# Reading an Interface: Binder Variants Against Ribosomal Protein uS17

The target is small ribosomal subunit protein uS17 from Bacteria, a protein that binds ribosomal RNA. The binder is a 68-residue minibinder. The structures are computed models, and every verdict on binding comes from a predicted interface score, not a measurement.

Target sequence: MATKAEVTGVVVSSKMEKSVVVAVQRQVRHPLYGKIQRRTSRFVAHNTVDDIKVGDRVSLAETRPLSRRKRWVVTRVIERAK

Starting binder sequence: SRAEANETLNIMINMAKPYPEDERKLLEMRKEGVSKEAFEKYRGLFRNLAEKSEEFRILVQYFRELVQ

Here is the predicted structure of the unmutated complex.
Amino acid sequence: MATKAEVTGVVVSSKMEKSVVVAVQRQVRHPLYGKIQRRTSRFVAHNTVDDIKVGDRVSLAETRPLSRRKRWVVTRVIERAK
Amino acid sequence: SRAEANETLNIMINMAKPYPEDERKLLEMRKEGVSKEAFEKYRGLFRNLAEKSEEFRILVQYFRELVQ
């Protein structure tokens, strides 16, 4: 079951050992202007899933920093690229 | 950066294999080179791709931001 601490995104790089870069889109309501803004961020995530591929849609959970920029972990693959 | 934009374009090309007309247009765009102007020229293609799946929607938005 996904919690509010989980985010989803698409793997955009799997070149590093045990890490993936995931593009995550977020919707942010601007409190002053009131309209929804969409932002896309690159998250570096620790990857424990075998055979993860670029293009896969994955779920990430926030964790303690594993390195300077790695504070996310892949929890599951939602949909394989195809 | 332009390198990230090219990598993202290649991802979309691979994901577009089930949609041959969209794949062809992406390949045409790649031959022209990535740029803000190229994205605008192919805006209809990207709109169509973004409606196919959430994965495409995320990648199209990411690509658009990369080429600005």

The target's site is mostly strands, with loops at its edge. It mixes small nonpolar residues (Val10, Val12, Ala23) with positively charged ones (Lys15, Arg42, Arg57). Two binder helices cover it in the model. Helix 1 supplies Glu4, Glu7 and Ile11. Helix 4 supplies a longer row, from Glu54 to Glu65.

Each variant is made from the parent, the best design so far, and replaces it only if its predicted binding is stronger.

## 1. Tyrosine 62 to leucine

Q: Binder Tyr62, on helix 4, lies against target Val12, Ala23, Thr40 and Arg42 and hydrogen-bonds to Arg42. What happens when leucine takes its place?

A: Predicted binding is weaker, and the parent stays. The model gives no trustworthy placement for Leu62, so its contacts cannot be read. Leucine has no polar group, so losing the hydrogen bond to Arg42 probably contributes.

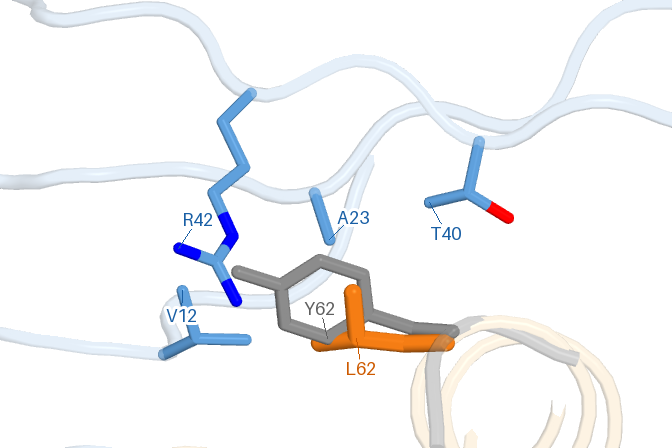
Tyrosine 62 to leucine, with the old side chain in gray, the new one in orange and target Val12, Ala23, Thr40 and Arg42 in blue. The close-ups each come from a single predicted structure, whose polar contacts are dashed; some don't hold up in repeat predictions, and the text doesn't count them.

## 2. Glutamate 7 to arginine

Q: Binder Glu7, on helix 1, forms a salt bridge with target Lys15. What does a substitution that reverses its charge do?

A: The variant is predicted to bind worse, so the parent is kept. Arg7 has no reliable modelled position. The likely reason is charge: arginine and Lys15 are both positive, so attraction would give way to repulsion.

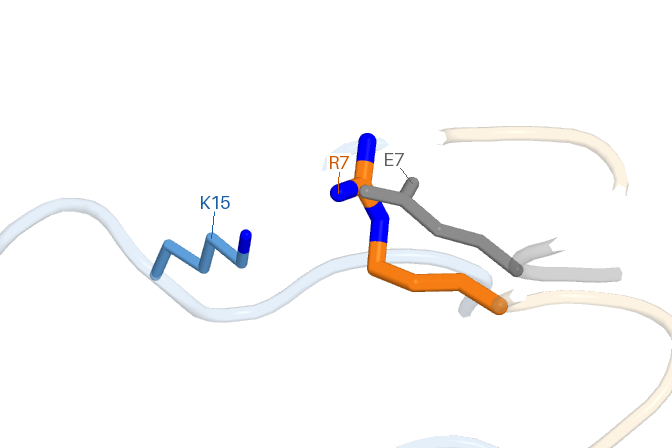
Glutamate 7 to arginine, shown with target Lys15.

## 3. Glutamate 65 to tryptophan

Q: Binder Glu65, near the end of helix 4, rests on target Thr40, with Arg38 and Arg39 nearby. Does a large aromatic side chain serve better here?

A: The substitution is predicted to be deleterious, and the parent is unchanged. The model is unsure where Trp65 goes. Tryptophan gives up a negative charge close to two arginines, which may be part of the cost.

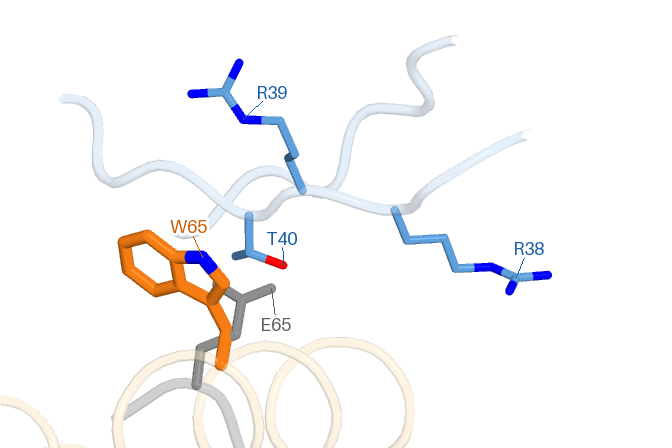
Glutamate 65 to tryptophan, shown with target Arg38, Arg39 and Thr40.

## 4. Isoleucine 58 to tyrosine

Q: Binder Ile58, in the middle of helix 4, packs against target Val10 and Ala23. How does the larger, partly polar tyrosine compare?

A: It is predicted to bind worse, and the parent carries on. No dependable pose emerges for Tyr58. Its extra bulk probably suits this nonpolar spot poorly.

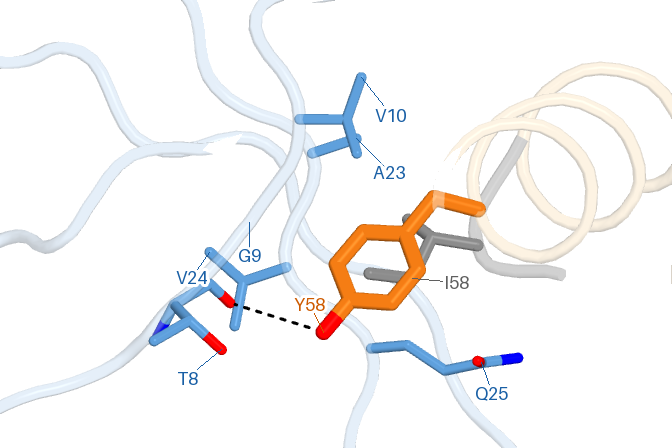
Isoleucine 58 to tyrosine, shown with target Thr8, Gly9, Val10, Ala23, Val24 and Gln25.

## 5. Glutamate 7 to leucine

Q: Back at binder residue 7, whose glutamate pairs with target Lys15, what if the replacement is nonpolar?

A: Predicted binding is again weaker, and Glu7 remains in the parent. Leu7 cannot be placed with confidence. An uncharged side chain cannot form a salt bridge with Lys15, which likely explains at least some of the loss.

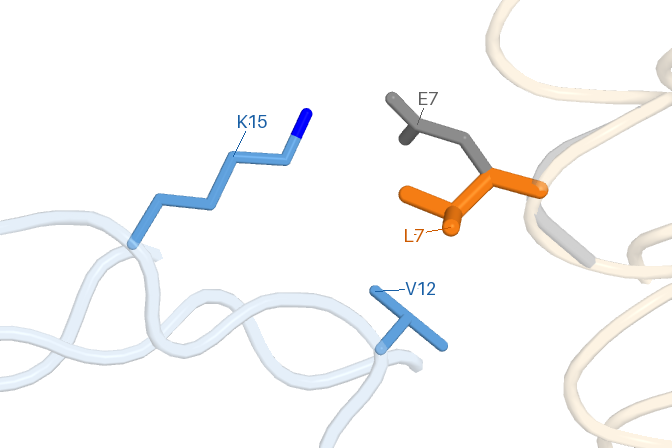
Glutamate 7 to leucine, with the variant laid onto the earlier design's pose, near target Val12 and Lys15.

## 6. Glutamate 7 to glutamine

Q: Glutamine nearly matches glutamate in size but has no charge. Is it an adequate partner for target Lys15 at binder position 7?

A: The prediction says no: this substitution is deleterious too, and the parent stands. The pose of Gln7 is uncertain. Because size barely changes, the missing negative charge is the most plausible reason.

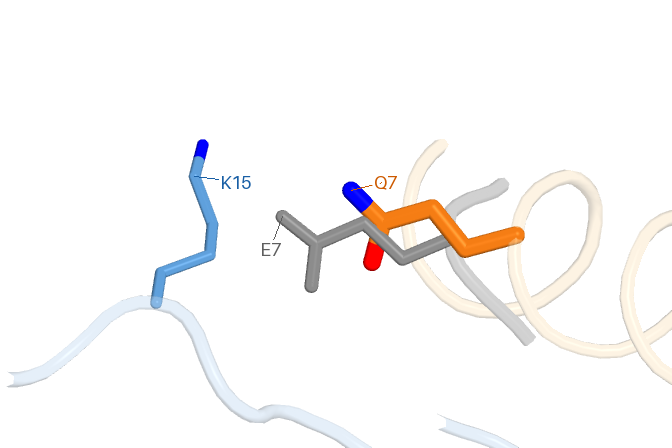
Glutamate 7 to glutamine, shown with target Lys15.

## 7. Leucine 59 to methionine

Q: Binder Leu59, on helix 4, packs on target Val10. Can methionine, also nonpolar but more flexible, stand in for it?

A: The variant is predicted to bind worse, so Leu59 is retained. With no settled position for Met59, the contacts leave the result unexplained. Nonpolar character alone is evidently not enough in this prediction.

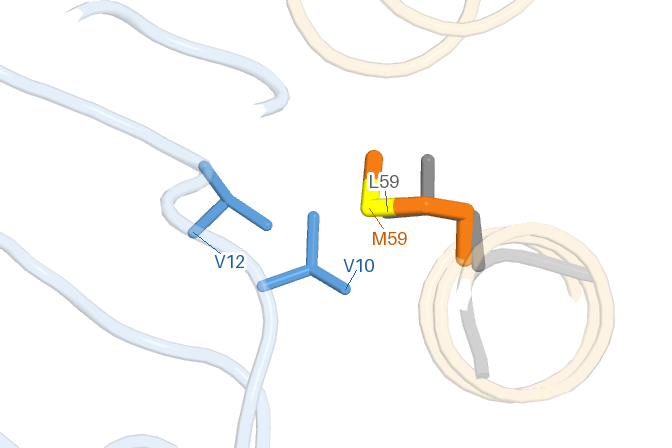
Leucine 59 to methionine, shown with target Val10 and Val12.

## 8. Isoleucine 11 to glutamine

Q: Binder Ile11, on helix 1, packs on target Val12 and Val54. What follows from putting a polar side chain between these valines?

A: Predicted binding is weaker, and the parent does not change. Gln11 lacks a clear modelled pose. Glutamine's polar end is probably a poor match for two nonpolar neighbors.

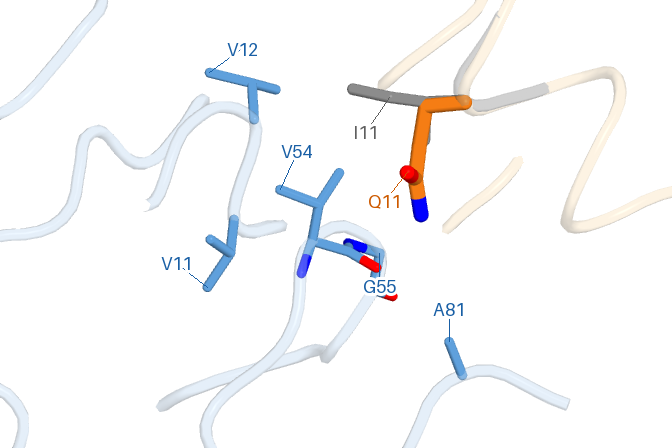
Isoleucine 11 to glutamine, with the variant laid onto the earlier design's pose, near target Val11, Val12, Val54, Gly55 and Ala81.

## 9. Glutamate 65 to proline

Q: Binder Glu65 touches target Thr40 from helix 4. What does proline do in its place?

A: It is predicted to be deleterious, and the parent is kept. The model does not fix Pro65 in a believable position. Like tryptophan at this site, proline removes the negative charge, and it also tends to disturb helices; either could matter.

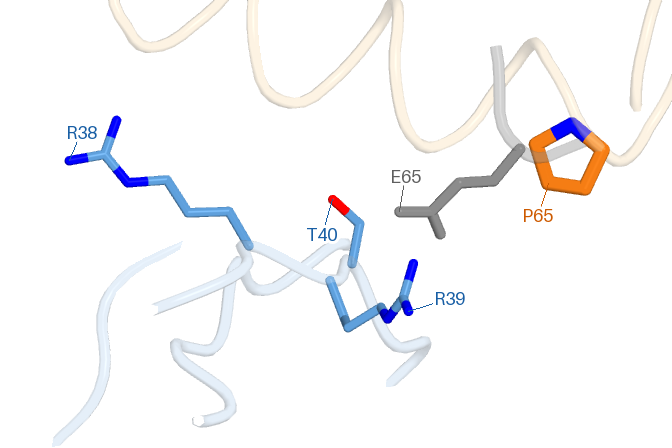
Glutamate 65 to proline, shown with target Arg38, Arg39 and Thr40.

## 10. Glutamate 7 to asparagine

Q: Asparagine is shorter than glutamate as well as uncharged. How does it fare at binder position 7, opposite target Lys15?

A: The variant is predicted to bind worse, and Glu7 stays in the parent. Asn7 also lacks a firm pose. The result fits the other substitutions here, none of which keeps a negative charge for Lys15.

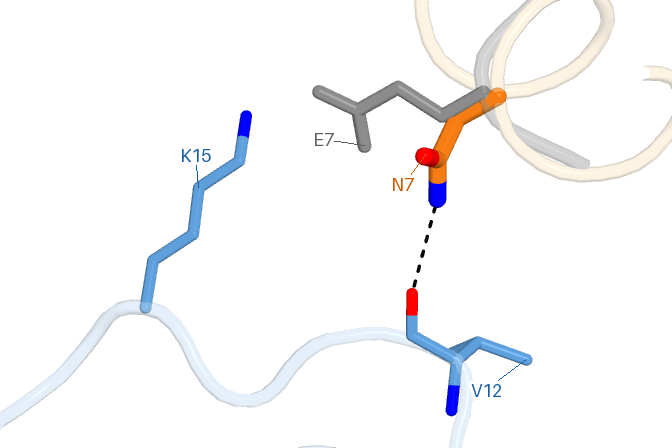
Glutamate 7 to asparagine, shown with target Val12 and Lys15.

## 11. Isoleucine 11 to leucine

Q: Leucine has the same atoms as isoleucine, branched differently. Can it replace binder Ile11 against target Val12 and Val54?

A: Predicted binding is weaker, and the parent remains. Leu11 has no confident placement, so the contacts do not show why. Since leucine is just as nonpolar, side-chain shape may matter here as well as polarity.

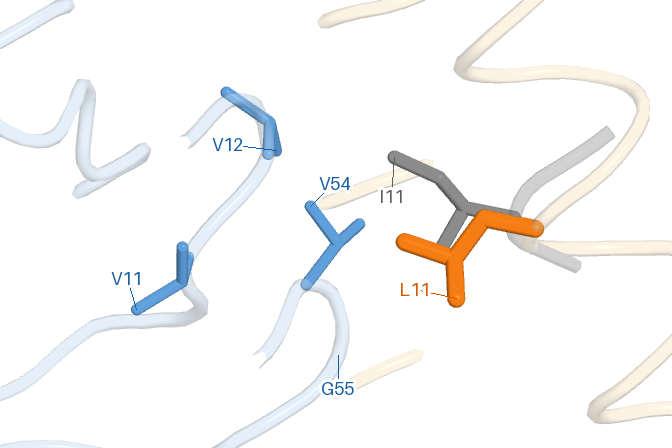
Isoleucine 11 to leucine, shown with target Val11, Val12, Val54 and Gly55.

## 12. Glutamate 54 to phenylalanine

Q: Binder Glu54, on helix 4, lies against target Arg57 but forms no salt bridge with it in the model. What does an aromatic side chain do instead?

A: Predicted binding is stronger, and this variant becomes the new parent. Phe54 keeps Arg57 and adds Thr8, Gly9 and Val10. Nearby, binder Ile58 and Gln61 now pack on target Gln25, and Gln61 also hydrogen-bonds to it. The larger nonpolar surface of phenylalanine probably accounts for the wider contact.

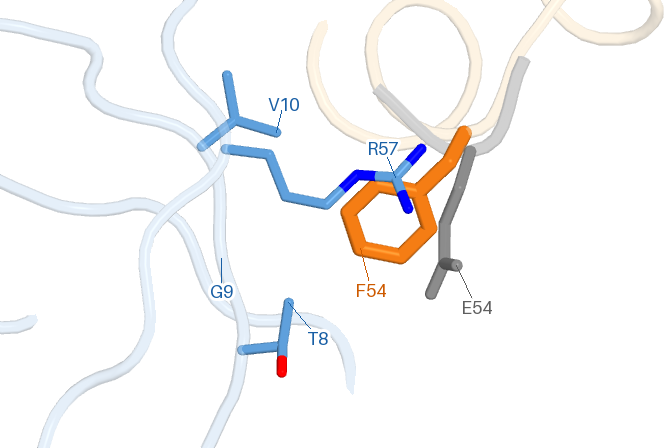
Glutamate 54 to phenylalanine, shown with target Thr8, Gly9, Val10 and Arg57.

## 13. Methionine 15 to tyrosine

Q: The parent now carries Phe54. Its Met15, on helix 1, only grazes target Gly55. Can tyrosine make more of this edge?

A: The substitution is predicted to be deleterious, and the Phe54 parent is kept. Tyr15 has no well-defined pose, and the old contact was slight, so the contacts offer no explanation.

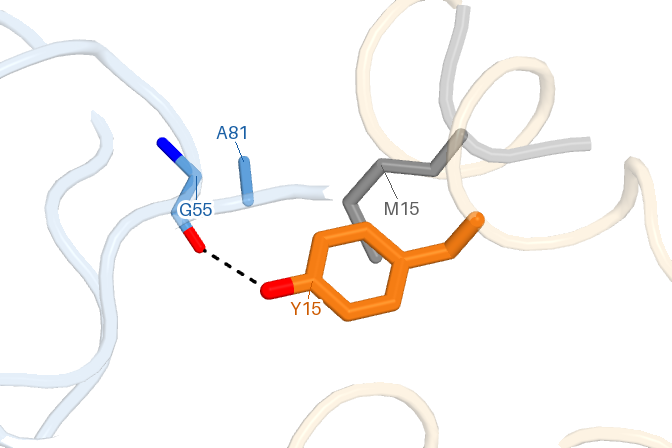
Methionine 15 to tyrosine, shown with target Gly55 and Ala81.

## 14. Glutamine 61 to serine

Q: Binder Gln61, on helix 4, packs on target Gln25 and Arg38 and hydrogen-bonds to Gln25 and to the backbone of Arg38. What happens when it is cut down to serine?

A: The variant is predicted to bind much better and becomes the parent, with Phe54 still in place. Ser61 hydrogen-bonds to Gln25 and Thr40, while binder Glu65 loses its hydrogen bond to the backbone of Thr40. The count of contacts does not explain so large a gain; a small polar side chain may simply fit this spot better.

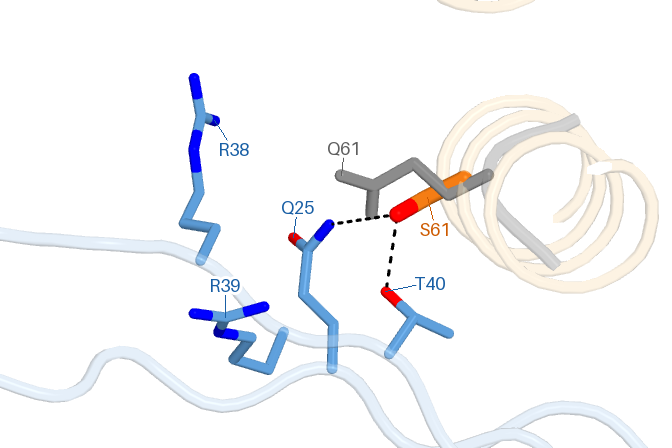
Glutamine 61 to serine, shown with target Gln25, Arg38, Arg39 and Thr40.

## 15. Serine 61 to glutamate

Q: Ser61 now hydrogen-bonds to target Gln25 and Thr40. With arginines nearby, does a longer, negatively charged side chain do better?

A: It is predicted to bind far worse, so Ser61 stays. Glu61 keeps the hydrogen bond to Thr40 but loses the one to Gln25. Glutamate, like the original glutamine, is longer than serine, so size is a plausible reason.

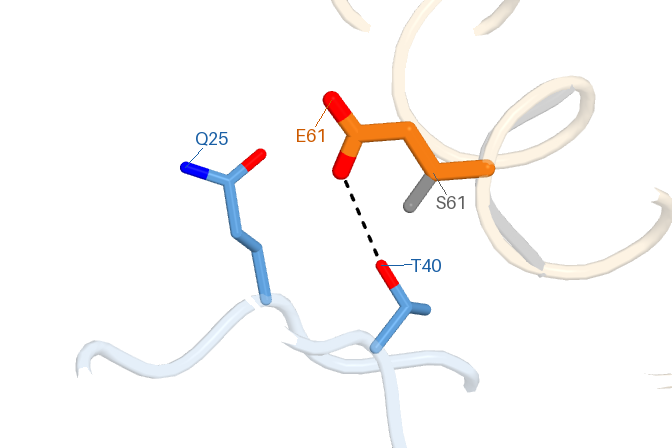
Serine 61 to glutamate, shown with target Gln25 and Thr40.

## 16. Proline 18 to arginine

Q: Binder Pro18, on helix 1, has no lasting contact with the target. Does a long, positively charged side chain change anything?

A: The substitution is predicted to be beneficial, and the parent now carries Phe54, Ser61 and Arg18. Yet Arg18 makes only a glancing contact with target Lys82, which is also positive. The contacts therefore do not explain the gain.

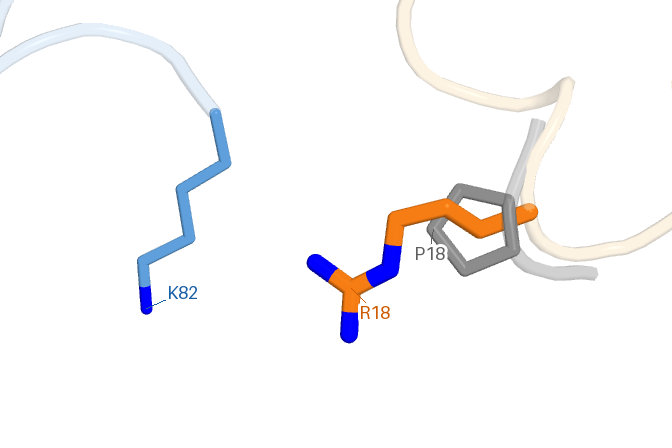
Proline 18 to arginine, shown with target Lys82.

## 17. Tyrosine 62 to leucine, in the current parent

Q: In this parent, binder Tyr62 packs on target Val12, Ala23, Thr40, Ser41 and Arg42. How does leucine do in these new surroundings?

A: This time the substitution is predicted to be neutral, and the parent is left as it was. Leu62 keeps only Thr40 and Arg42. Binder Glu4 now packs on Arg42, while Leu59 loses Val10. No hydrogen bond from Tyr62 is listed in this parent, so leucine may have less to lose than before.

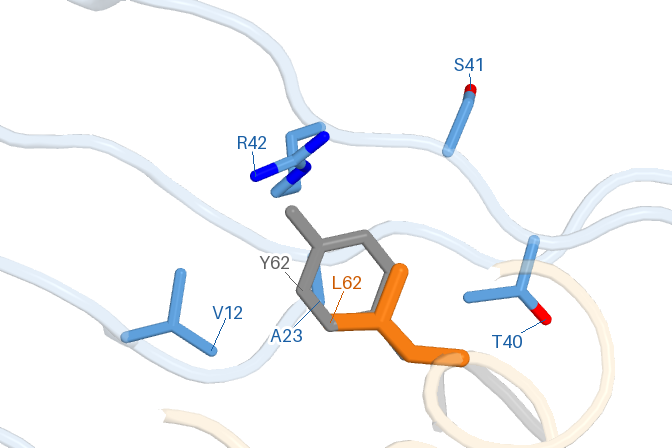
Tyrosine 62 to leucine in the current parent, shown with target Val12, Ala23, Thr40, Ser41 and Arg42.

## 18. Glutamate 4 to alanine

Q: Binder Glu4, near the start of helix 1, forms a salt bridge with target Arg42. What is left when its side chain is trimmed to alanine?

A: Predicted binding is far weaker, and Glu4 is retained. Ala4 has no steady contact with the target. Losing the charge that pairs with Arg42 is the likely reason.

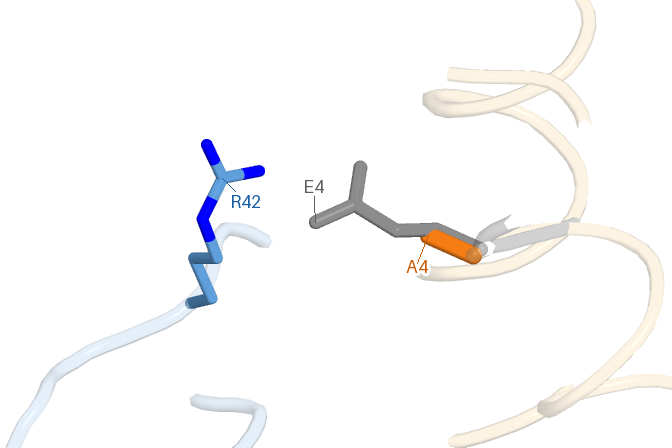
Glutamate 4 to alanine, shown with target Arg42.

## 19. Tyrosine 62 to glutamine

Q: Tyr62 still packs on target Val12, Ala23, Thr40, Ser41 and Arg42. Can a polar, non-aromatic side chain hold this place?

A: The variant is predicted to bind far worse, and the parent stands. Gln62 has no reliable pose. Glutamine is probably too polar to lie well against Val12 and Ala23, a drawback leucine does not share.

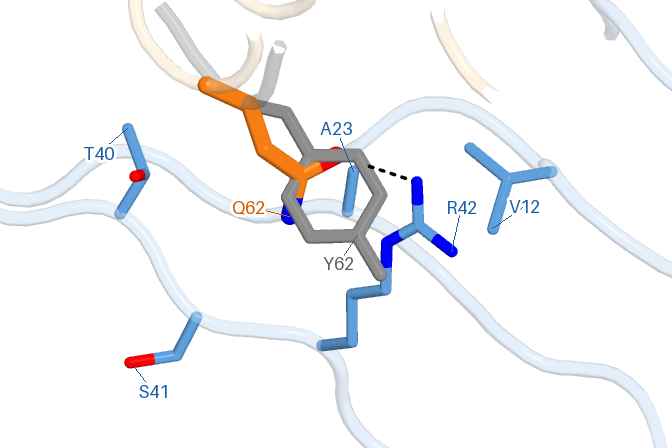
Tyrosine 62 to glutamine, shown with target Val12, Ala23, Thr40, Ser41 and Arg42.

## The best design

The best design is the parent carrying Phe54, Ser61 and Arg18. It is predicted to bind far better than the starting design.

Final binder sequence: SRAEANETLNIMINMAKRYPEDERKLLEMRKEGVSKEAFEKYRGLFRNLAEKSFEFRILVSYFRELVQ

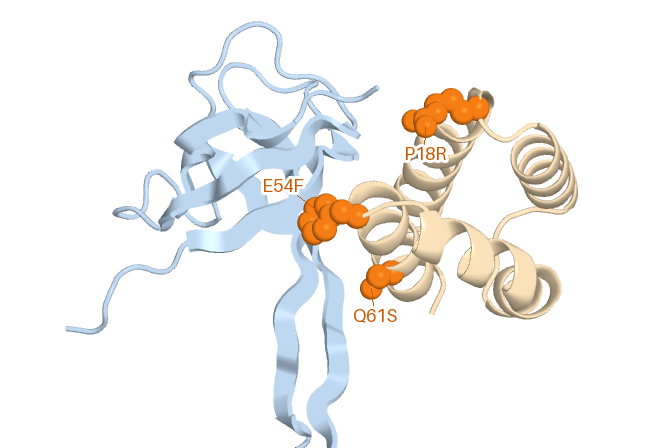
The whole final complex, with the target in pale blue, the binder in pale orange and the side chains that differ from the start as orange spheres.

## What this target wants from a binder

Q: Which positions carry the interface, and what does each need?

A: On helix 1, the predictions favor negative charge facing the target's basic residues: Glu4 for Arg42 and Glu7 for Lys15. Every substitution tried at either position is predicted to bind worse. Ile11 belongs between Val12 and Val54, where neither a polar side chain nor leucine matches it.

On helix 4, position 54 favors a large aromatic that can spread over Thr8, Gly9, Val10 and Arg57. Position 61 favors small and polar, near Gln25 and Thr40. Ile58 and Leu59 cover the nonpolar strand residues, and the single replacement tried at each is predicted to be worse. Position 62 favors tyrosine, though leucine comes out level in the later parent. Glu65 outdoes tryptophan and proline beside Thr40 and the arginines.

Q: What should be avoided?

A: The predictions speak against removing or reversing the acids at 4 and 7, placing glutamine against the valines at 11 or 62, and using a long side chain at 61. Arginine at 18 is favored, but without a clear cause, so it is weak ground for a general rule. Many of the losing variants also lack a reliable pose, so their reasons remain inferences.